The binder covers a surface of the archaeal tRNA(fMet)-specific endonuclease VapC that runs from a helical patch across neighboring loops to nearby strand residues, mixing hydrophobic, polar and charged side chains. The binder is a 68-residue minibinder that faces this surface mainly with its β-strands. All structures and binding effects described here are predicted by computation, and none has been measured.

Target sequence: MNKILIDTMHIYALLTTRESSYVKLSQALDDEKITGVISVTTLPELIIFLGRDIYRKKINELLSLNLEIIDTDRTIAIRAGELHMTYKLPPGDALIAATGISENIKHVLTDDGHFDAVENFIKPINLKTALKMGR

Starting binder sequence: MKLERIKVKDKHGNLFEGKIKGKPFVDEDDDLVVKLDDKFDMPMYFWAKVSDIKTIYEEDKTLYIELK

Modelled complex:
């Protein structure tokens, strides 16, 4: 079973766009072709991006998806700080990366170049690659 | 061979070192996989495609890797 950590912007797109690639991603999650994982810290970022008028509806939609949401424990928090200091990941990215690393996840779905610095601990993949893994 | 440590120079010039847990192996995706001590300040795994390895050797129970 291939677990894929999914960054905040791909979750945002999953909730807000009708593009066929994101429809396929949603289907792969529902069909359990991909085990999608997010950090709990993605939730406040999504609320910020979605805004006061629509976030409640979209968060309810997110919680109905077949996704694993991982709480940030002490180990994840410490690793995030170390990733920020060593690899210069912004704190939000560091929390997401630390979550995946602590969960032994090999791949993160992201287009954010900051994740290149940690590619030997969790490898960034794009949406096309993630969908191929879900076939 | 019983490796105890890994020391890596990545393609960005960053230096990484850690304690090896278990035996390094190459997985079915041709990634070198090194499980690391799961102490708080360490990543749990190091992954590198074999094709991305510029040099690899062992000395004094330490695995030395330079990436392209």
């Amino acid at each position: 079973m291939n677990k894929i950590l999914i960054d905040t912007m791909h979750i945002y797109a999953l909730l807000t766009t009708r593009e066929s690639s994101y429809v396929k991603l949603s289907q792969a999650l529902d069909d359990e072709k991909i085990t999608g994982v997010i950090s709990v810290t993605t939730l406040p970022e999504l609320i910020i991006f979605l805004g006061r008028d629509i976030y409640r509806k979209k968060i309810n939609e997110l919680l109905s998806l077949n996704l694993e949401i991982i709480d940030t424990d002490r180990t994840i928090a410490i690793r995030a700080g170390e990733l920020h200091m060593t690899y210069k990941l912004p704190p939000g990215d560091a929390l997401i990366a630390a979550t995946g690393i602590s969960e032994n996840i090999k791949h993160v779905l992201t287009d954010d170049g900051h994740f290149d610095a940690v590619e030997n601990f969790i490898k960034p993949i794009n949406l096309k690659t993630a969908l191929k893994m879900g076939r | 061979m019983k490796l105890e440590r890994i020391k890596v120079k990545d393609k960005h010039g960053n230096l990484f070192e850690g304690k090896i847990k278990g035996k390094p192996f190459v997985d079915e995706d041709d990634d070198l996989v090194v499980k690391l001590d799961d102490k708080f300040d360490m990543p749990m795994y190091f992954w590198a495609k074999v094709s991305d390895i510029k040099t690899i050797y062992e000395e004094d129970k330490t695995l030395y890797i330079e990436l392209k």

In the starting model, binder residues Met42 to Lys49, in the fifth strand, extend across the site from target Arg79 to target Lys123. Binder Phe40 rests against the helical patch, and a group of binder aspartates faces target Lys106. Every mutation is made in the binder and judged against the parent sequence, meaning the best design at the time of that trial.

In trial 1, the complex carrying F40Y is predicted to be about as stable as that of the parent sequence, and the mutation is not kept. Binder Phe40 sits in a loop and touches target Thr75 and Ile78, whereas tyrosine retains only the Ile78 contact. The ring that the two residues share probably does most of the work, with no evident benefit from the hydroxyl.

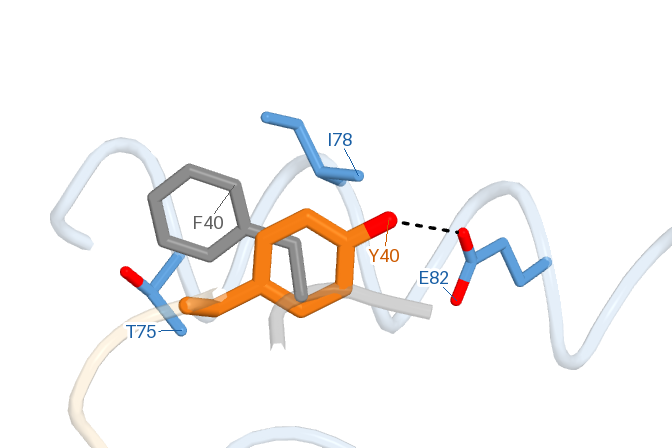
F40Y is shown with the old side chain in gray, the new one in orange, and target Thr75, Ile78 and Glu82 in blue. Each close-up shows one of several predicted models, with close polar atoms joined by dashes; a bond that most other predictions lack is treated as absent in the text.

As a result of W47T in trial 2, predicted affinity decreases. Binder Trp47, in the fifth strand, lies against target Lys106 and Phe121 and hydrogen bonds to the Phe121 backbone, while its own backbone pairs with target Asn120. With threonine, the binder cannot be placed reliably on the target. A small, branched side chain is probably unable to cover the surface that the ring occupies.

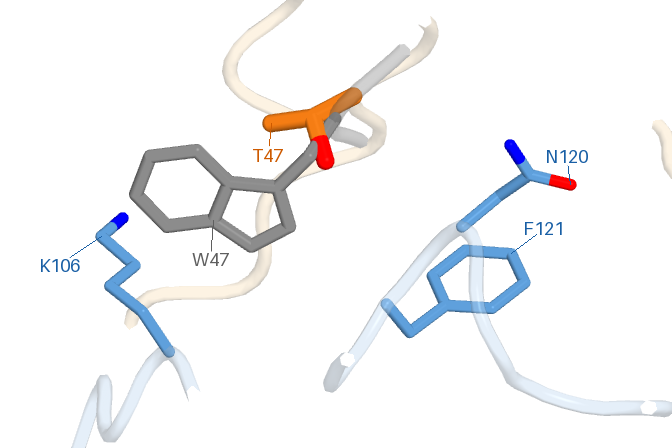
W47T is shown with target Lys106, Asn120 and Phe121.

Engineered into the parent sequence in trial 3, Y45F roughly preserves predicted binding and is not adopted. Tyrosine and phenylalanine at this fifth-strand position both rest on target Asn104, and in the variant binder Phe40 also reaches target Glu82. The tyrosine hydroxyl therefore seems to contribute little.

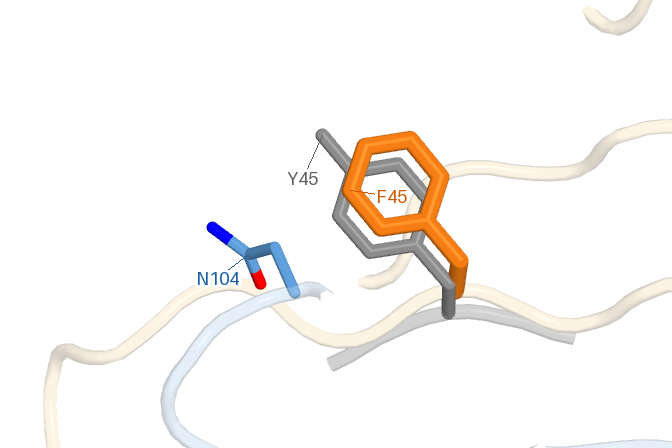
Y45F is shown beside target Asn104.

Carrying D27R, the modelled complex of trial 4 appears far less stable than that of the parent sequence. Binder Asp27, in the third strand, forms a salt bridge with target Lys106, and the arginine variant has no dependable bound arrangement. Reversing the charge likely turns attraction to the lysine into repulsion.

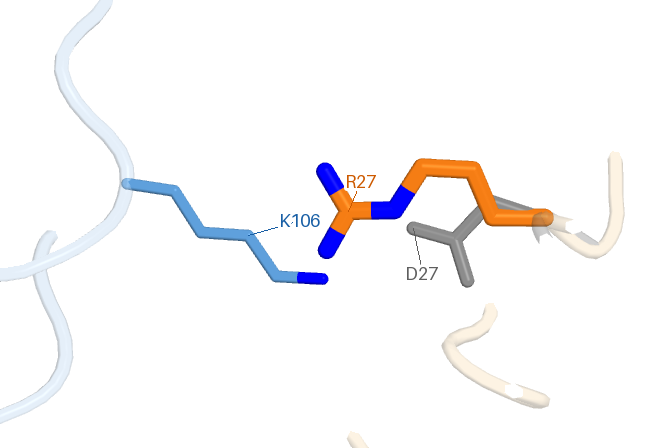
D27R is shown near target Lys106, with the variant superimposed on the pose of the parent sequence.

As a result of W47K in trial 5, predicted affinity falls sharply. The binder no longer settles into a well-defined position, so the former contacts with target Lys106, Asn120 and Phe121 cannot be traced. Lysine is long but offers no flat ring, and it would bring a positive charge close to target Lys106. That extra penalty may be why it fares worse than threonine does in the same parent sequence.

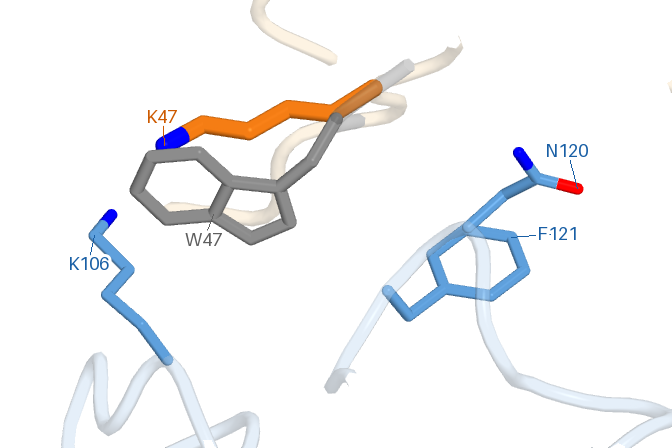
W47K is shown among target Lys106, Asn120 and Phe121.

Introduced in trial 6, M42I leaves predicted binding about the same, and the parent sequence stands. Binder Met42 makes a backbone hydrogen bond to target Arg79, whereas isoleucine instead leans on target Thr75 and Ser102. In this background, the new packing may roughly offset the lost bond.

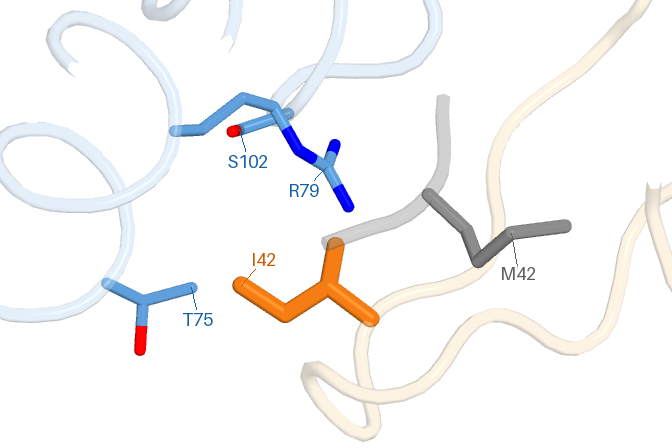
M42I is shown with target Thr75, Arg79 and Ser102, with the old binder superimposed on the new pose.

In trial 7, the complex carrying N14L is predicted to be less stable than that of the parent sequence. Binder Asn14, in the second strand, only grazes target Tyr87, yet the leucine variant yields no trustworthy placement. So marginal a contact does not explain the loss.

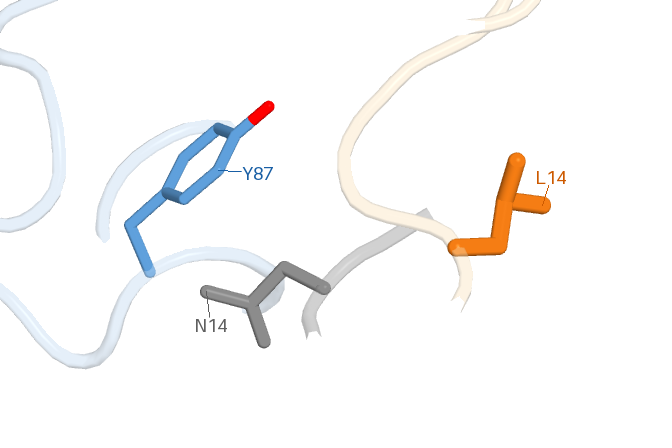
N14L is shown beside target Tyr87, with the variant overlaid on the pose of the parent sequence.

As a result of D31W in trial 8, computed affinity decreases. Binder Asp31, in the fourth strand, joins binder Asp27 and Asp29 in pairing with target Lys106. With tryptophan there, the binding geometry becomes uncertain. Loss of the negative charge is a plausible cause, although the added bulk may also matter.

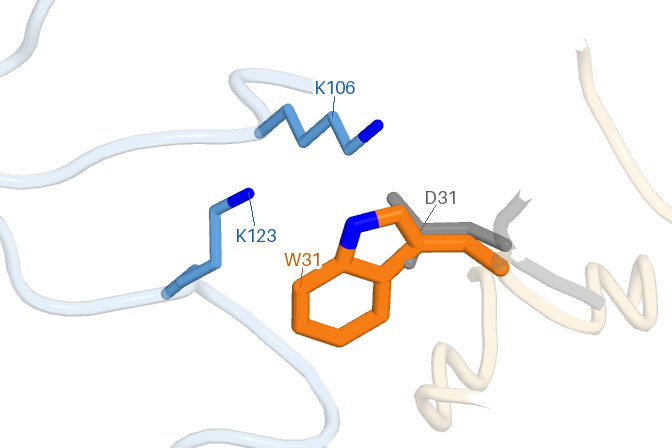
D31W is shown with target Lys106 and Lys123.

Engineered into the parent sequence in trial 9, P43W leaves modelled binding essentially unchanged and is not retained. Binder Pro43, in the fifth strand, makes only glancing contact with target Ile101, while tryptophan extends to target Asn104. The position appears to have room for a large side chain, but the added contact brings no clear advantage.

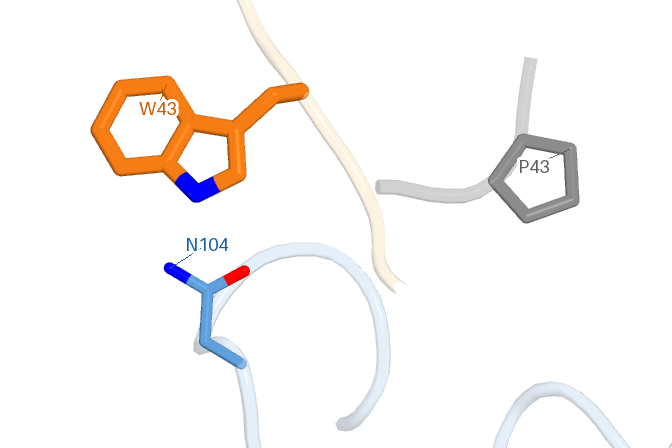
P43W is shown beside target Asn104, with the old binder overlaid on the new pose.

Carrying F46G, the complex in trial 10 is predicted to be much less stable than that of the parent sequence. Binder Phe46, in the fifth strand, presses against target Asn120 and Phe121, and the glycine variant finds no convincing position on the target. Glycine removes the whole side chain and favors β-structure poorly, so both lost packing and a looser strand could contribute.

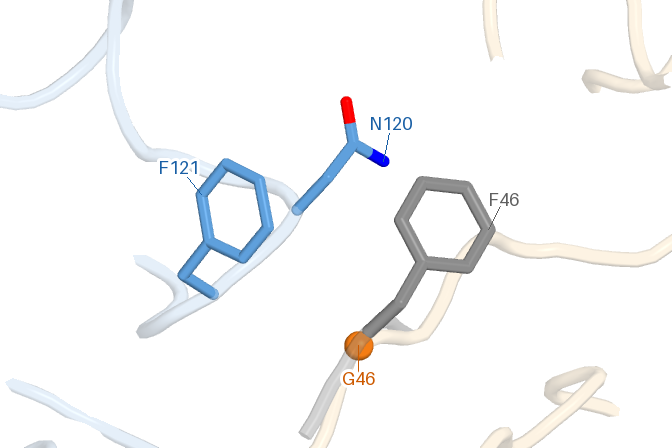
F46G is shown with target Asn120 and Phe121, with the variant superimposed on the pose of the parent sequence.

As a result of Y45S in trial 11, predicted affinity increases greatly, and this variant becomes the parent sequence. Where the tyrosine ring rests on target Asn104, serine forms a hydrogen bond with it. Nearby binder residues gain contacts too: Phe40 touches target Glu82, Met42 lies against target Arg79, and the Pro43 backbone hydrogen bonds to that same arginine. A short polar side chain suits the asparagine amide and may let the strand sit closer to the helix. This reading fits the neutral result of Y45F, which keeps the bulky ring.

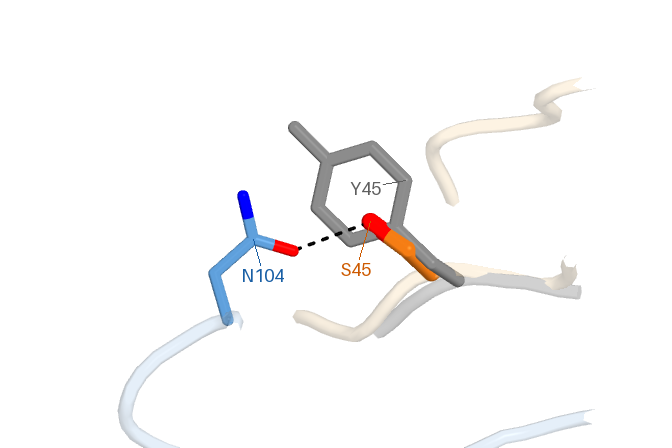
Y45S is shown beside target Asn104.

Engineered into the new parent sequence in trial 12, M42L greatly loosens predicted binding. Binder Met42 now contacts target Thr75, Ile78 and Arg79. Leucine keeps the backbone hydrogen bond to Arg79, but its packing is confined to Thr75. The flexible, unbranched methionine probably follows the helix surface better than a branched side chain can. The earlier tolerance of isoleucine comes from the Tyr45 background, in which methionine has less packing to lose.

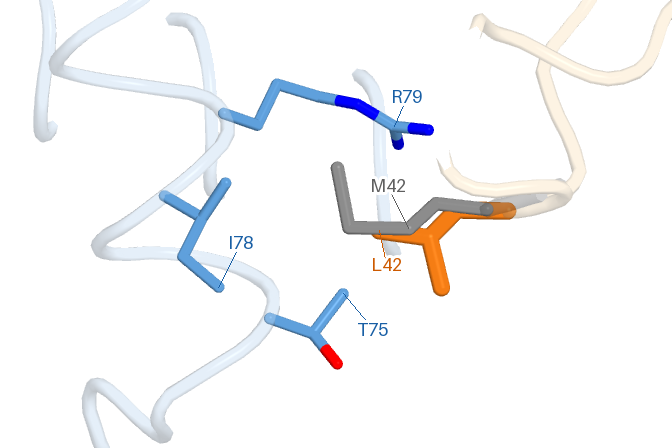
M42L is shown with target Thr75, Ile78 and Arg79.

In trial 13, the modelled complex carrying M42F appears far less stable than that of the parent sequence. Phenylalanine still touches target Thr75 and Arg79 and reaches target Ile101 and Ser102, but it gives up Ile78. The backbone hydrogen bonds from binder positions 42 and 43 to target Arg79 disappear, as does a salt bridge that the parent sequence makes between binder Lys39 and target Glu82. The rigid ring seems to gain its contacts by displacing the surrounding segment.

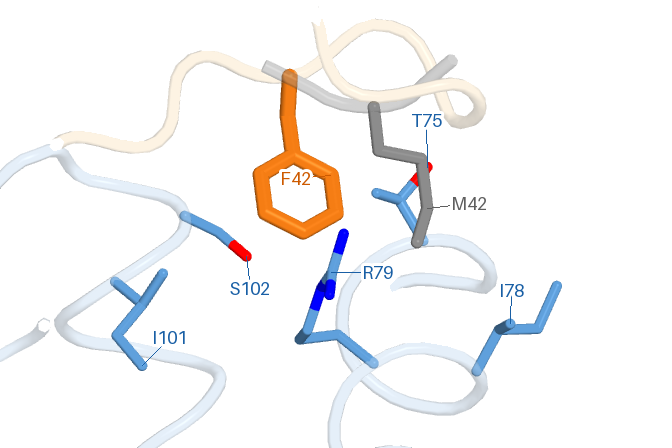
M42F is shown among target Thr75, Ile78, Arg79, Ile101 and Ser102.

As a result of F40R in trial 14, predicted affinity drops steeply. Binder Phe40 lies on target Ile78 and Glu82. Arginine instead touches target Thr75 and forms a salt bridge with Glu82, but it also approaches the positive charge of target Arg79. Binder Lys39 loses its own bridge to Glu82, and binder Met42 loses its backbone bond to Arg79. New contacts from Met42 to target Ile76 and Ser102, and from binder Pro43 to Ser102, apparently fail to compensate. Together with F40Y, this suggests that an uncharged aromatic ring suits the position.

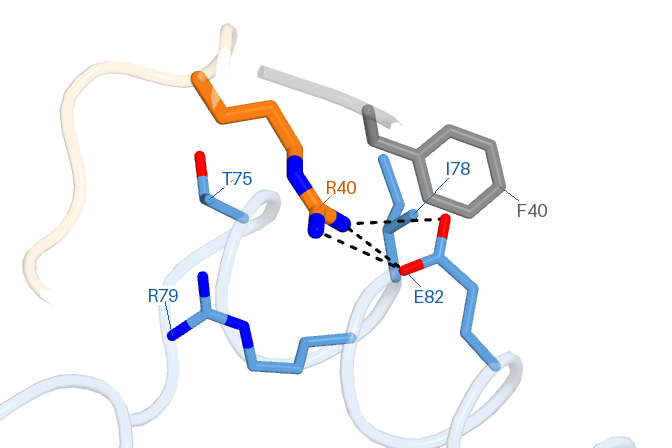
F40R is shown with target Thr75, Ile78, Arg79 and Glu82, with the old binder superimposed on the new pose.

Engineered into the Ser45-containing parent sequence in trial 15, W47T greatly weakens predicted binding. The tryptophan contacts with target Lys106, Asn120 and Phe121 again give way to an unresolved binding mode. The improved fit around binder Ser45 does not appear to remove the need for a large ring at position 47.

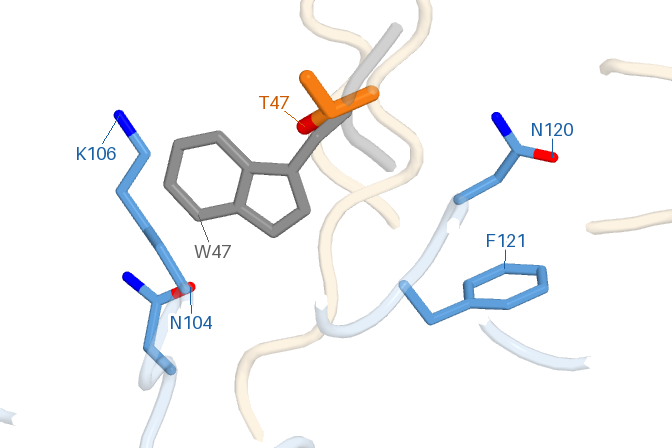
W47T is shown with target Asn104, Lys106, Asn120 and Phe121.

Carrying W47Y, the complex in trial 16 is predicted to be more stable than that of the parent sequence, and the mutation is carried forward. Tyrosine maintains the packing against target Lys106 and Phe121 and the backbone hydrogen bonding with target Asn120. It loses the bond to the Phe121 backbone but adds packing against Asn120. Given the threonine and lysine results, an aromatic face seems to be the important feature, and the smaller ring may fit this loop more closely.

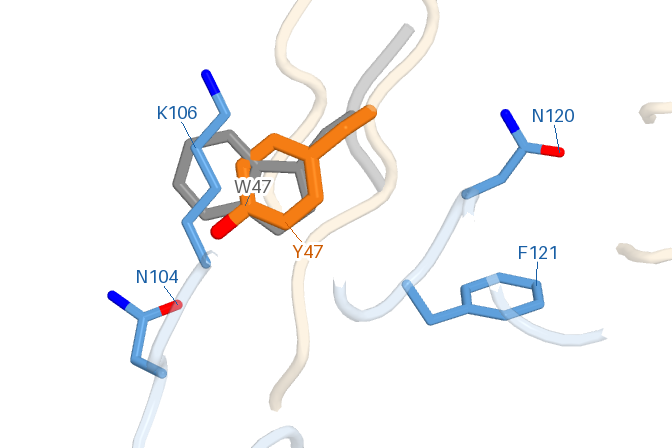
W47Y is shown with target Asn104, Lys106, Asn120 and Phe121.

As a result of M42F in trial 17, now made in the Y45S+W47Y parent sequence, computed affinity decreases sharply. Of the methionine contacts with target Thr75, Ile78 and Arg79, only packing against Arg79 survives. Binder positions 42 and 43 again lose their backbone bonds to that arginine, and binder Phe40 parts from target Glu82. The repeated loss supports the inference that a ring here unseats the segment from the helix.

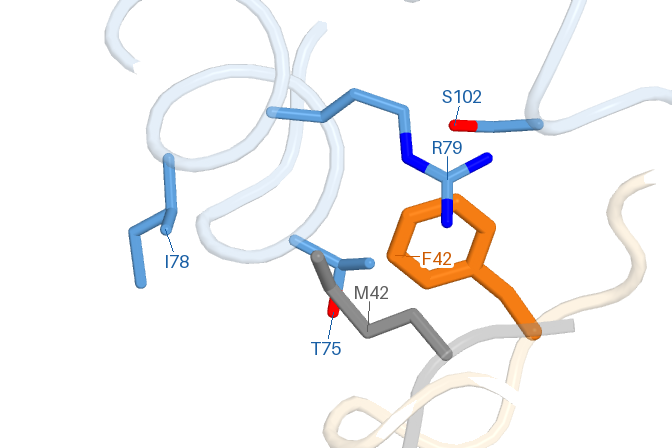
M42F is shown with target Thr75, Ile78, Arg79 and Ser102.

Engineered into the parent sequence in trial 18, K39R loosens predicted binding and is not kept. Binder Lys39, in a loop, forms a salt bridge with target Glu82, whereas arginine makes no persistent contact with the target. Binder Asp38 also comes close to the like-charged Glu82. Because the positive charge is conserved, the loss probably reflects side-chain geometry.

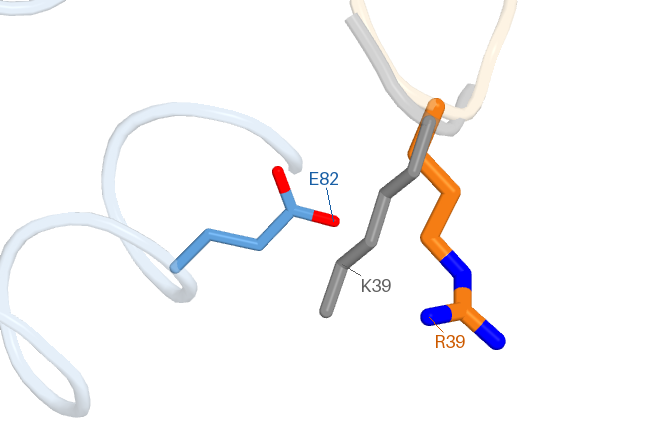
K39R is shown beside target Glu82.

The best design overall is Y45S+W47Y, which has a confidently modelled interface and is predicted to bind far better than the starting binder.

Final binder sequence: MKLERIKVKDKHGNLFEGKIKGKPFVDEDDDLVVKLDDKFDMPMSFYAKVSDIKTIYEEDKTLYIELK

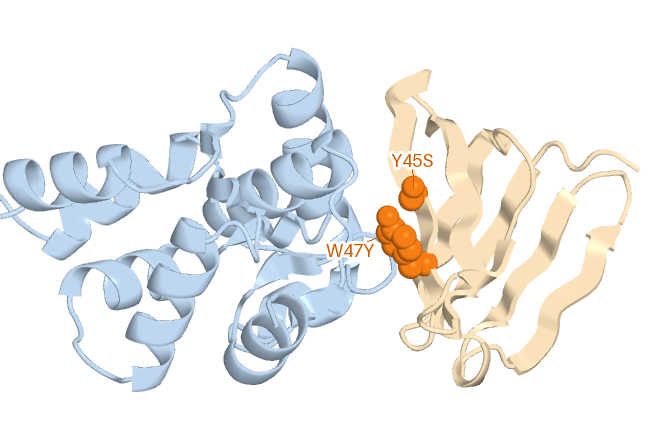
The whole final complex is shown with the target in pale blue, the binder in pale orange, and the side chains changed by Y45S+W47Y as orange spheres.

The predictions favor a binder whose fifth strand lies close along this target. At the helical patch, they favor a flexible methionine at binder position 42 against target Thr75, Ile78 and Arg79, an aromatic ring at binder position 40, and backbone hydrogen bonds to Arg79. Midway along, binder position 45 does best with a small hydrogen-bonding residue, serine, facing target Asn104. At target Asn120 and Phe121, aromatic residues are favored at binder positions 46 and 47, with tyrosine the best tested at 47. Complementary charges surround this core: binder Asp27, Asp29 and Asp31 pair with target Lys106, binder Asp38 with target Arg79, binder Lys39 with target Glu82, and binder Lys11 with target Glu119. Of these binder residues, only Asp27, Asp31 and Lys39 are tested by mutation.

The predictions disfavor removing the rings at binder positions 46 and 47, replacing the aspartates at 27 and 31, and placing positive charge beside target Lys106 or Arg79. They also argue against leucine at binder position 14, arginine at 39, and leucine or phenylalanine at 42 once Ser45 is present, so even a chemically similar replacement can be costly where the modelled fit is close.